Engineer: The target is endolysin: MQLPANVKRWLVAGALAIILPLTARFEGLRYKAYPDPALGWAVPTICYGHTKGVRQGDTATQAQCDAWLREDMTSAMNDVLRLVNVPISPDELAAYGDFVFNVGATKFASSTMLRKLNAGDHAGACAELSRWVYAGNEKLPGLVNRRAAVRAICEHRT

The starting minibinder is: MSEYVDLVIEYLIGDPELGDEDREFYEALAAGDPSALARLRKYGFSDEVLAEFKEKAAEALEEQQ

In silico complex, binder last:
Amino acid sequence: MQLPANVKRWLVAGALAIILPLTARFEGLRYKAYPDPALGWAVPTICYGHTKGVRQGDTATQAQCDAWLREDMTSAMNDVLRLVNVPISPDELAAYGDFVFNVGATKFASSTMLRKLNAGDHAGACAELSRWVYAGNEKLPGLVNRRAAVRAICEHRT
Amino acid sequence: MSEYVDLVIEYLIGDPELGDEDREFYEALAAGDPSALARLRKYGFSDEVLAEFKEKAAEALEEQQ
Repeated sequence: MQLPANVKRWLVAGALAIILPLTARFEGLRYKAYPDPALGWAVPTICYGHTKGVRQGDTATQAQCDAWLREDMTSAMNDVLRLVNVPISPDELAAYGDFVFNVGATKFASSTMLRKLNAGDHAGACAELSRWVYAGNEKLPGLVNRRAAVRAICEHRT
Repeated sequence: MSEYVDLVIEYLIGDPELGDEDREFYEALAAGDPSALARLRKYGFSDEVLAEFKEKAAEALEEQQ
């Protein structure tokens, strides 16, 4: 579904206001560039997980970290809006934005979550968040907690 | 509620890609234009939030004069 650009800006702003504090809390914060846990210095990372243009040795201020988090979450939300074919609320956009920010647009695009949402099953799509709690074979308490908080946002109407 | 709406306005106004259409829509919301409000309501913004958007948008426009 194609949104008028001005409506989209309000929807995204509304979703950012819901989710940014939560995402910041779950991602953690580093003012100095660090290696990606899986890919090492091939993917230099900084702040709340920002990678674009980052080099080993880079540092950032709090203000820069906040600006990059907003940019990166906005990009994730734009991916959500590109892939979703039904109207969604700011709460749903916040939830799916955090999901895409964390696991990527490719996994969202092929997910049962997106299929349910595009079929009009909003409640079923929100429930799918609870399934994304594994790293390999291991259920991670941090992911369980994050997905539970994000699912509650998904199901709530602001 | 006030804190949420303040953040929304901050994120909206802080967007460096705002253009004339965005300003016109913002001004319409500040004026309480029913068409502008209905467009946002369609996507799940409550009447309470929309009323606060109108109030806060009008305040922000006055501060820019």

Analyst: The structures here are computed rather than measured, so every effect on binding is a prediction too.

Engineer: Binder L40, in helix 3, rests against target W10. Could L40I weaken the interaction?

Analyst: Yes, it is predicted to weaken it. The variant has no reliable placement, so its contacts are unknown. Isoleucine branches closer to the backbone and may fit poorly against the tryptophan. L40 stays.

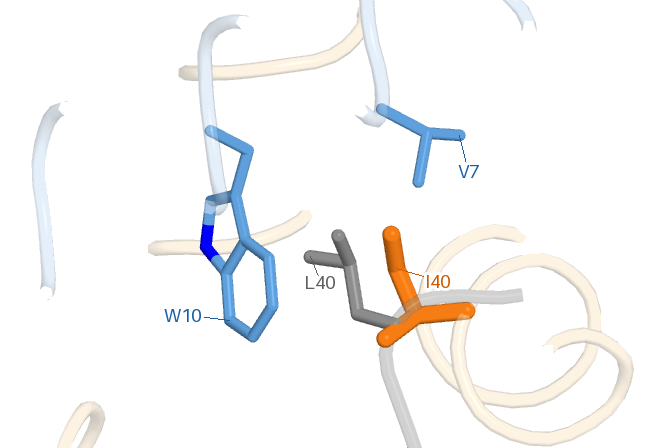
L40I with target V7 and W10, showing the old side chain in gray, the new one in orange and target residues in blue. Only one of the repeated predictions is pictured each time, with dashes for its possible hydrogen bonds; a bond that most other predictions lack is treated as absent in the text.

Engineer: Binder Y43, also in helix 3, touches target L3, V7 and P87. For Y43L, which way does binding move, if at all?

Analyst: Downward: predicted binding deteriorates. The bound arrangement is uncertain, but leucine probably cannot span this nonpolar patch as the ring does. Y43 is kept.

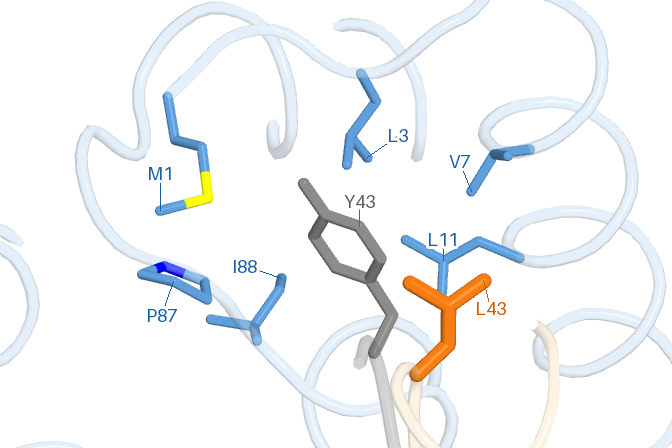
Y43L with target M1, L3, V7, L11, P87 and I88.

Engineer: Binder Y11, in helix 1, contacts target A13, L16, A17, L20 and R70, with a backbone hydrogen bond to R70. Does Y11L tighten or loosen the modelled complex?

Analyst: Neither; it is about the same. Leucine loses L20 and the hydrogen bond, while binder R39 gains a hydrogen bond to target N6. The remaining nonpolar contact seems sufficient. The mutation is not adopted.

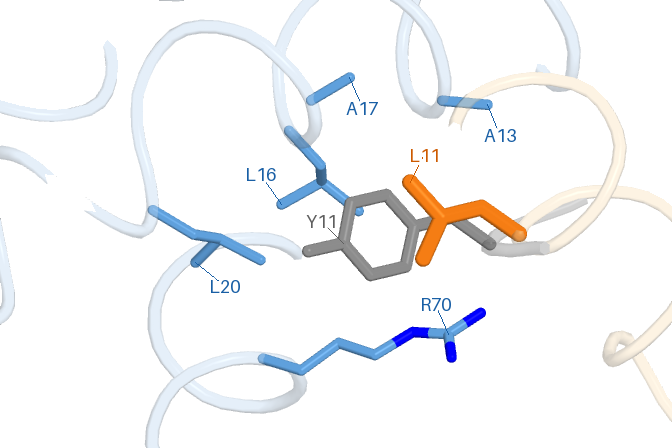
Y11L with target A13, L16, A17, L20 and R70.

Engineer: Binder L18, in a loop, only grazes target R9. Is binding lost with L18A?

Analyst: No, it is predicted to be preserved. Alanine also just brushes R9, and binder F45 loses contact with target W10. The leucine apparently contributes little, and the running best is unchanged.

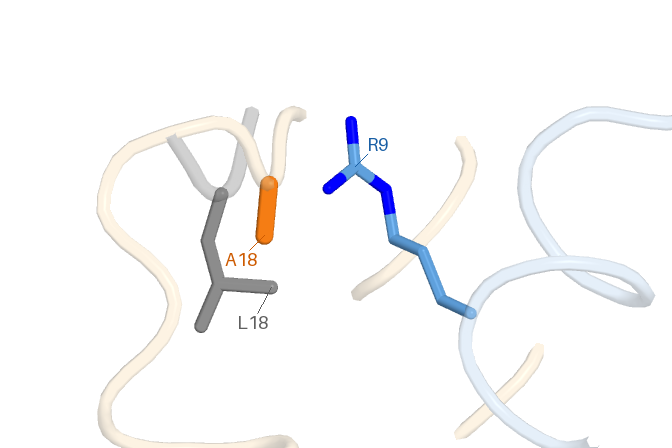
L18A with target R9.

Engineer: Binder F45, in a loop, lies against target W10, L11, G14 and P90. Does binding rise after F45Y?

Analyst: No, predicted binding falls, so F45 stays. No dependable pose emerges; the added hydroxyl may be costly to bury among nonpolar groups.

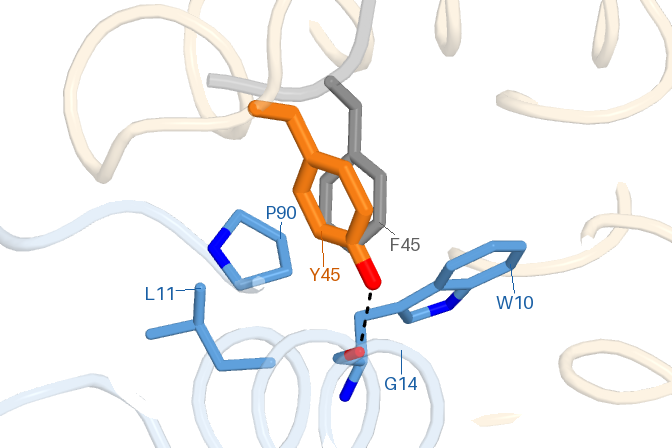
F45Y with target W10, L11, G14 and P90.

Engineer: Binder R39, in helix 3, touches target V7. Could R39L weaken the interaction?

Analyst: Unlikely; it is expected to strengthen it. Leucine touches the same V7, so the contacts alone don't explain the gain. A nonpolar side chain plausibly suits valine better than a charged one does. R39L joins the running best.

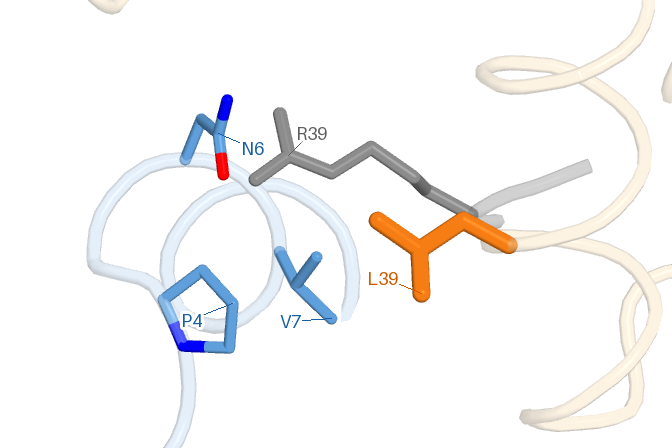
R39L with target P4, N6 and V7.

Engineer: Binder L12, in helix 1, sits against target R9, W10 and A13. What is the direction of any change with L12Y?

Analyst: Steeply downward: predicted binding is far worse. The variant cannot be placed with confidence, perhaps because tyrosine is too bulky this close to the target helix. It is dropped.

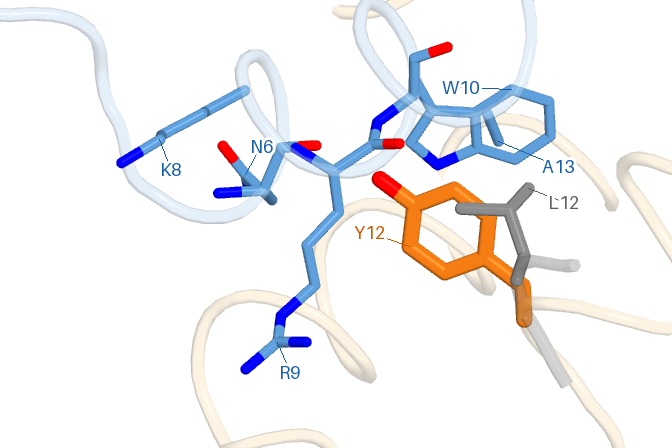
L12Y, laid onto the earlier design's pose, with target N6, K8, R9, W10 and A13.

Engineer: In the running best, binder F45 touches target W10, L11 and P90. Does F45W tighten or loosen the modelled complex?

Analyst: Neither, to any clear degree. Tryptophan keeps P90 and trades W10 and L11 for target G14, while binder I9 gains contact with W10. These shifts may offset each other. F45 remains.

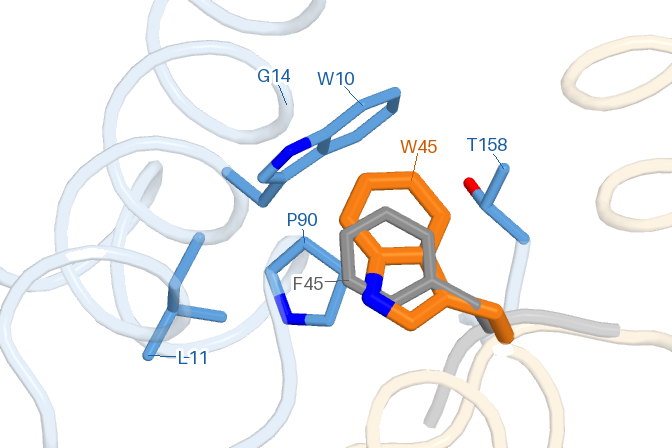
F45W with target W10, L11, G14, P90 and T158.

Engineer: Binder Y11 still meets target A13, L16, A17, L20 and R70. Is binding lost with Y11N?

Analyst: Yes, predicted binding declines. Asparagine touches A13 and hydrogen-bonds to its backbone and to R70, but gives up L16, A17 and L20. Binder L7 also loses target A17. The polar bonds seem not to repay the lost hydrophobic contact, and Y11 stays.

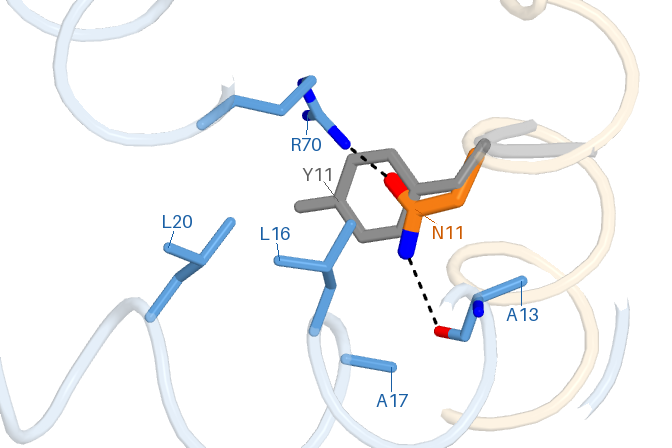
Y11N with target A13, L16, A17, L20 and R70.

Engineer: Binder D15, in a loop, forms a salt bridge with target R9. Does binding rise after D15K?

Analyst: No, it is predicted to fall. The new contacts are uncertain, but lysine would put a positive charge near the arginine and likely repel it. D15 is retained.

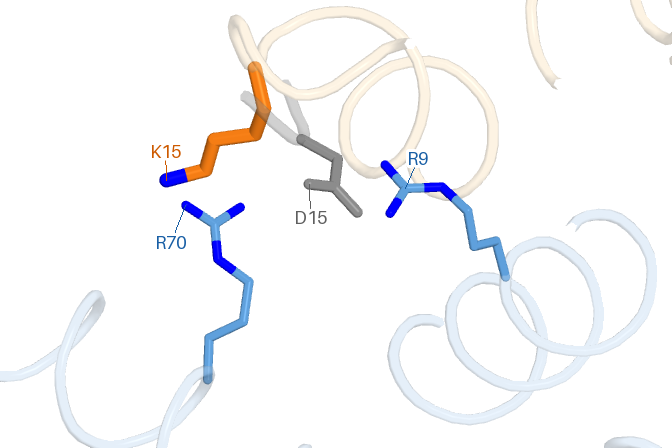
D15K with target R9 and R70.

Engineer: Binder Y4, in helix 1, covers target G14, A17 and I18 and hydrogen-bonds to the G14 backbone. Could Y4M weaken the interaction?

Analyst: Yes, the predicted weakening is large. There is no trustworthy pose to inspect. Methionine lacks both the flat ring and the hydroxyl, and either loss could matter. Y4 stays.

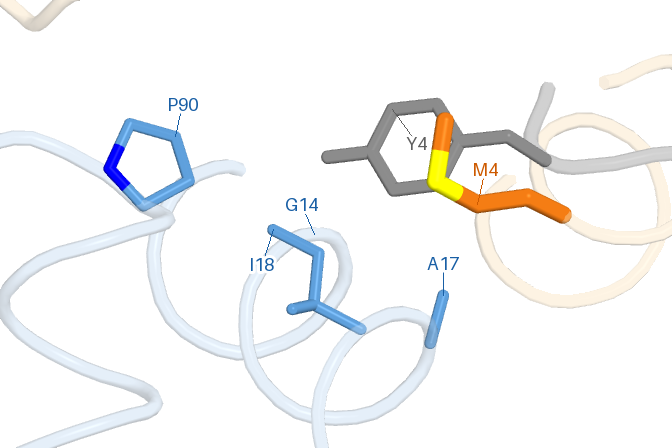
Y4M with target G14, A17, I18 and P90.

Engineer: Binder L12 still contacts target R9, W10 and A13. For L12V, which way does binding move, if at all?

Analyst: Upward: predicted binding improves greatly. Valine keeps R9 and W10 and lets go of A13, while binder I9 gains contact with W10 and binder D15 settles against R9. The smaller side chain may let its neighbors sit closer to the target. L12V is carried forward alongside R39L.

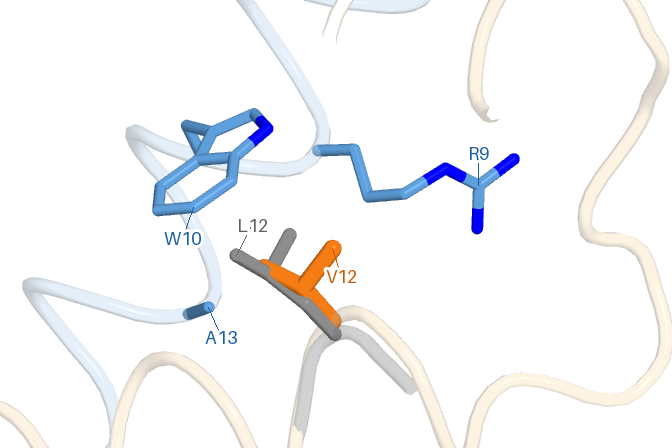
L12V with target R9, W10 and A13.

Engineer: Binder D15 now both leans on target R9 and forms a salt bridge with it. Does D15S tighten or loosen the modelled complex?

Analyst: Neither; it holds about level. Serine touches R9 without the salt bridge, and binder P16 gains a backbone hydrogen bond to R9, which may compensate. A small neutral residue seems tolerable where lysine is not. The running best keeps D15.

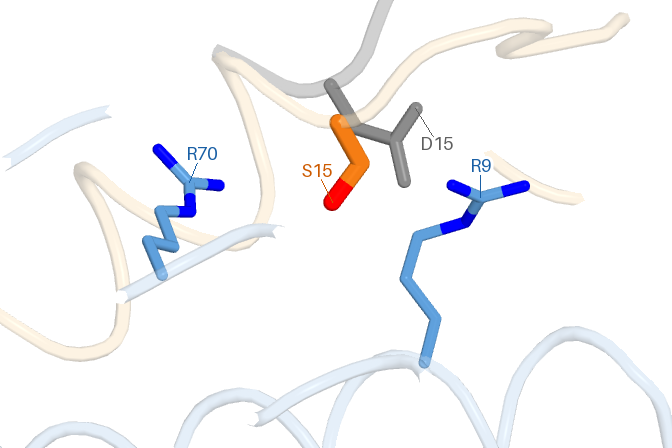
D15S with target R9 and R70.

Engineer: Binder F53, in helix 4, touches target W10. Is binding lost with F53I?

Analyst: No, a gain is predicted. Isoleucine still meets W10, and binder Y43 adds contacts with target M1 and L11. Less bulk here may let helix 3 seat more closely. F53I enters the running best.

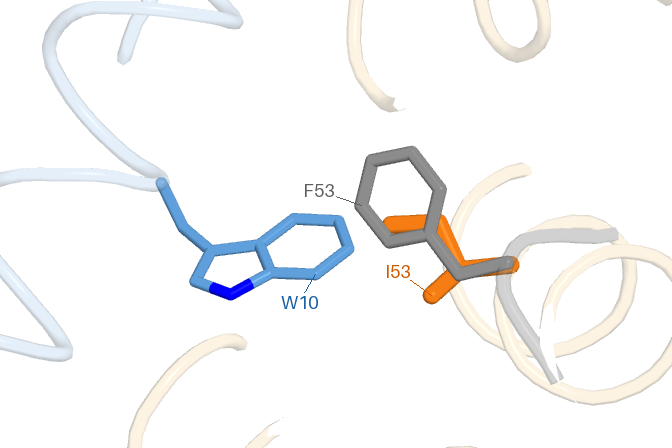
F53I with target W10.

Engineer: Binder Y11 now touches target A13, L16, A17 and R70, keeping its backbone hydrogen bond to R70. Does binding rise after Y11L in this background?

Analyst: No, predicted binding stays about flat. Leucine loses R70 entirely but holds A13, L16 and A17, suggesting that this nonpolar patch matters more. The mutation is left out.

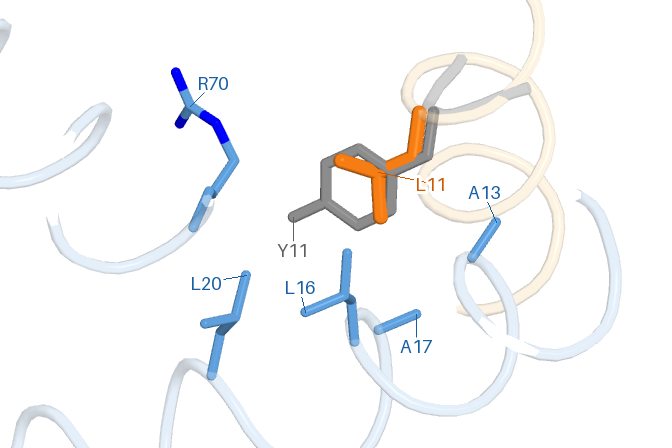
Y11L with target A13, L16, A17, L20 and R70.

Engineer: Starting from those same binder Y11 contacts, could Y11F weaken the interaction?

Analyst: Unlikely; it is expected to stay similar. Phenylalanine retains them all, including the backbone hydrogen bond, and adds target L20. The hydroxyl appears dispensable, though Y11 remains in the running best.

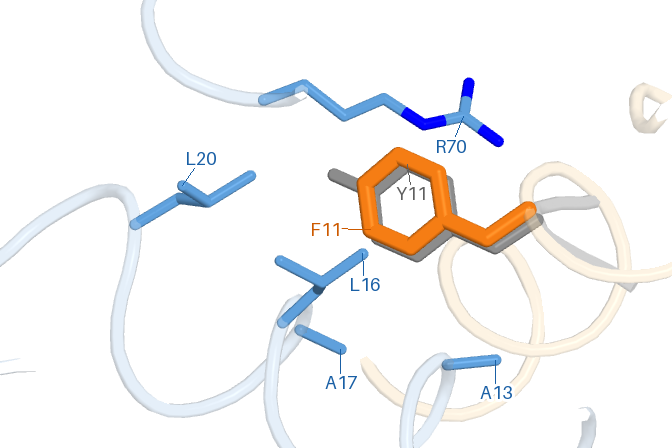
Y11F with target A13, L16, A17, L20 and R70.

Engineer: Binder E21, in helix 2, scarcely reaches target N6. What is the direction of any change with E21A?

Analyst: There is no clear change in predicted binding. Alanine is just as marginal to N6, and binder Y43 loses target L11. Position 21 probably lies too far out to matter much. E21 stays.

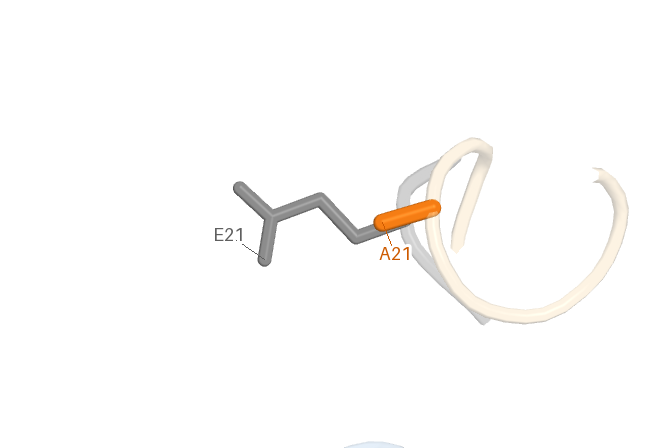
E21A, with no target residue near enough to be drawn.

Engineer: Binder V12 rests against target R9 and W10. Does V12D tighten or loosen the modelled complex?

Analyst: It loosens it severely, leaving no reliable pose. Although aspartate might pair with R9, burying a charge beside W10 probably costs more than that would return. V12 is kept.

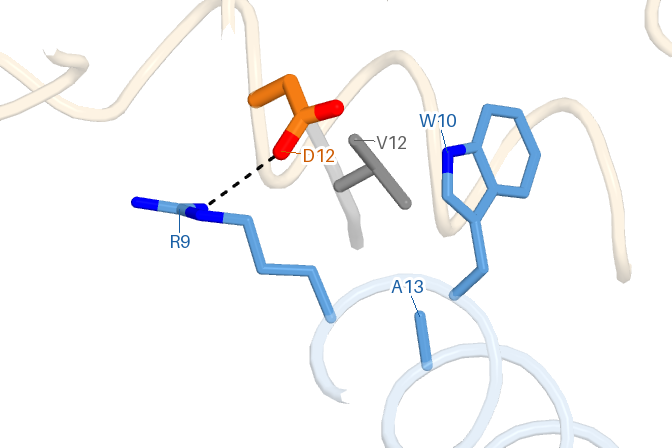
V12D with target R9, W10 and A13.

Engineer: Which design ranks best overall?

Analyst: The one combining L12V, R39L and F53I, which is predicted to bind far better than the start and has a confidently modelled interface: MSEYVDLVIEYVIGDPELGDEDREFYEALAAGDPSALALLRKYGFSDEVLAEIKEKAAEALEEQQ

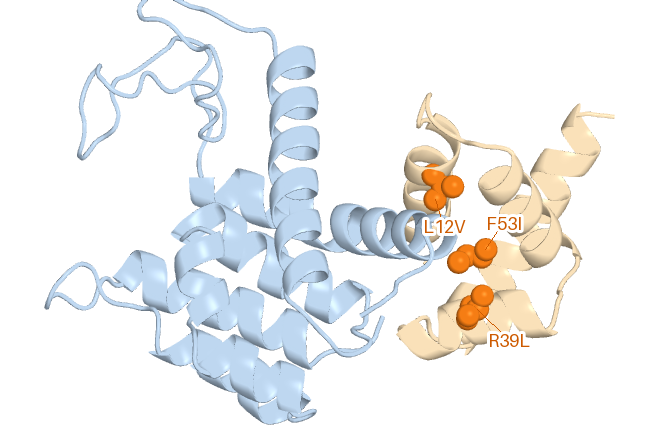
The whole final complex, with the target in pale blue, the binder in pale orange and the side chains changed by L12V, R39L and F53I as orange spheres.

Engineer: What does this target want from a binder?

Analyst: The predictions favor a closely fitted hydrophobic pocket around target W10, formed by binder V8, I9, V12, F25, Y26, L29, L40, F45 and I53. Among the residues tried, they prefer compact, nonpolar valine at 12, isoleucine at 53, leucine at 40, and phenylalanine or tryptophan at 45. The other pocket positions are supported only by their modelled contacts.

Around that pocket, they favor tyrosine at binder position 4 over target G14, leucine at 39 and tyrosine at 43 against target V7, and a sizeable hydrophobic residue at 11 (tyrosine, phenylalanine or leucine) along target A13, L16 and A17. Target R9 pairs with binder D15 and D22, although serine also serves at 15. Binder positions 18 and 21 tolerate alanine.

On the binder, the predictions argue against a bulky ring or a negative charge at 12, a positive charge at 15, a short polar residue at 11, isoleucine at 40, a hydroxyl on the ring at 45, and swapping Y4 for methionine or Y43 for leucine.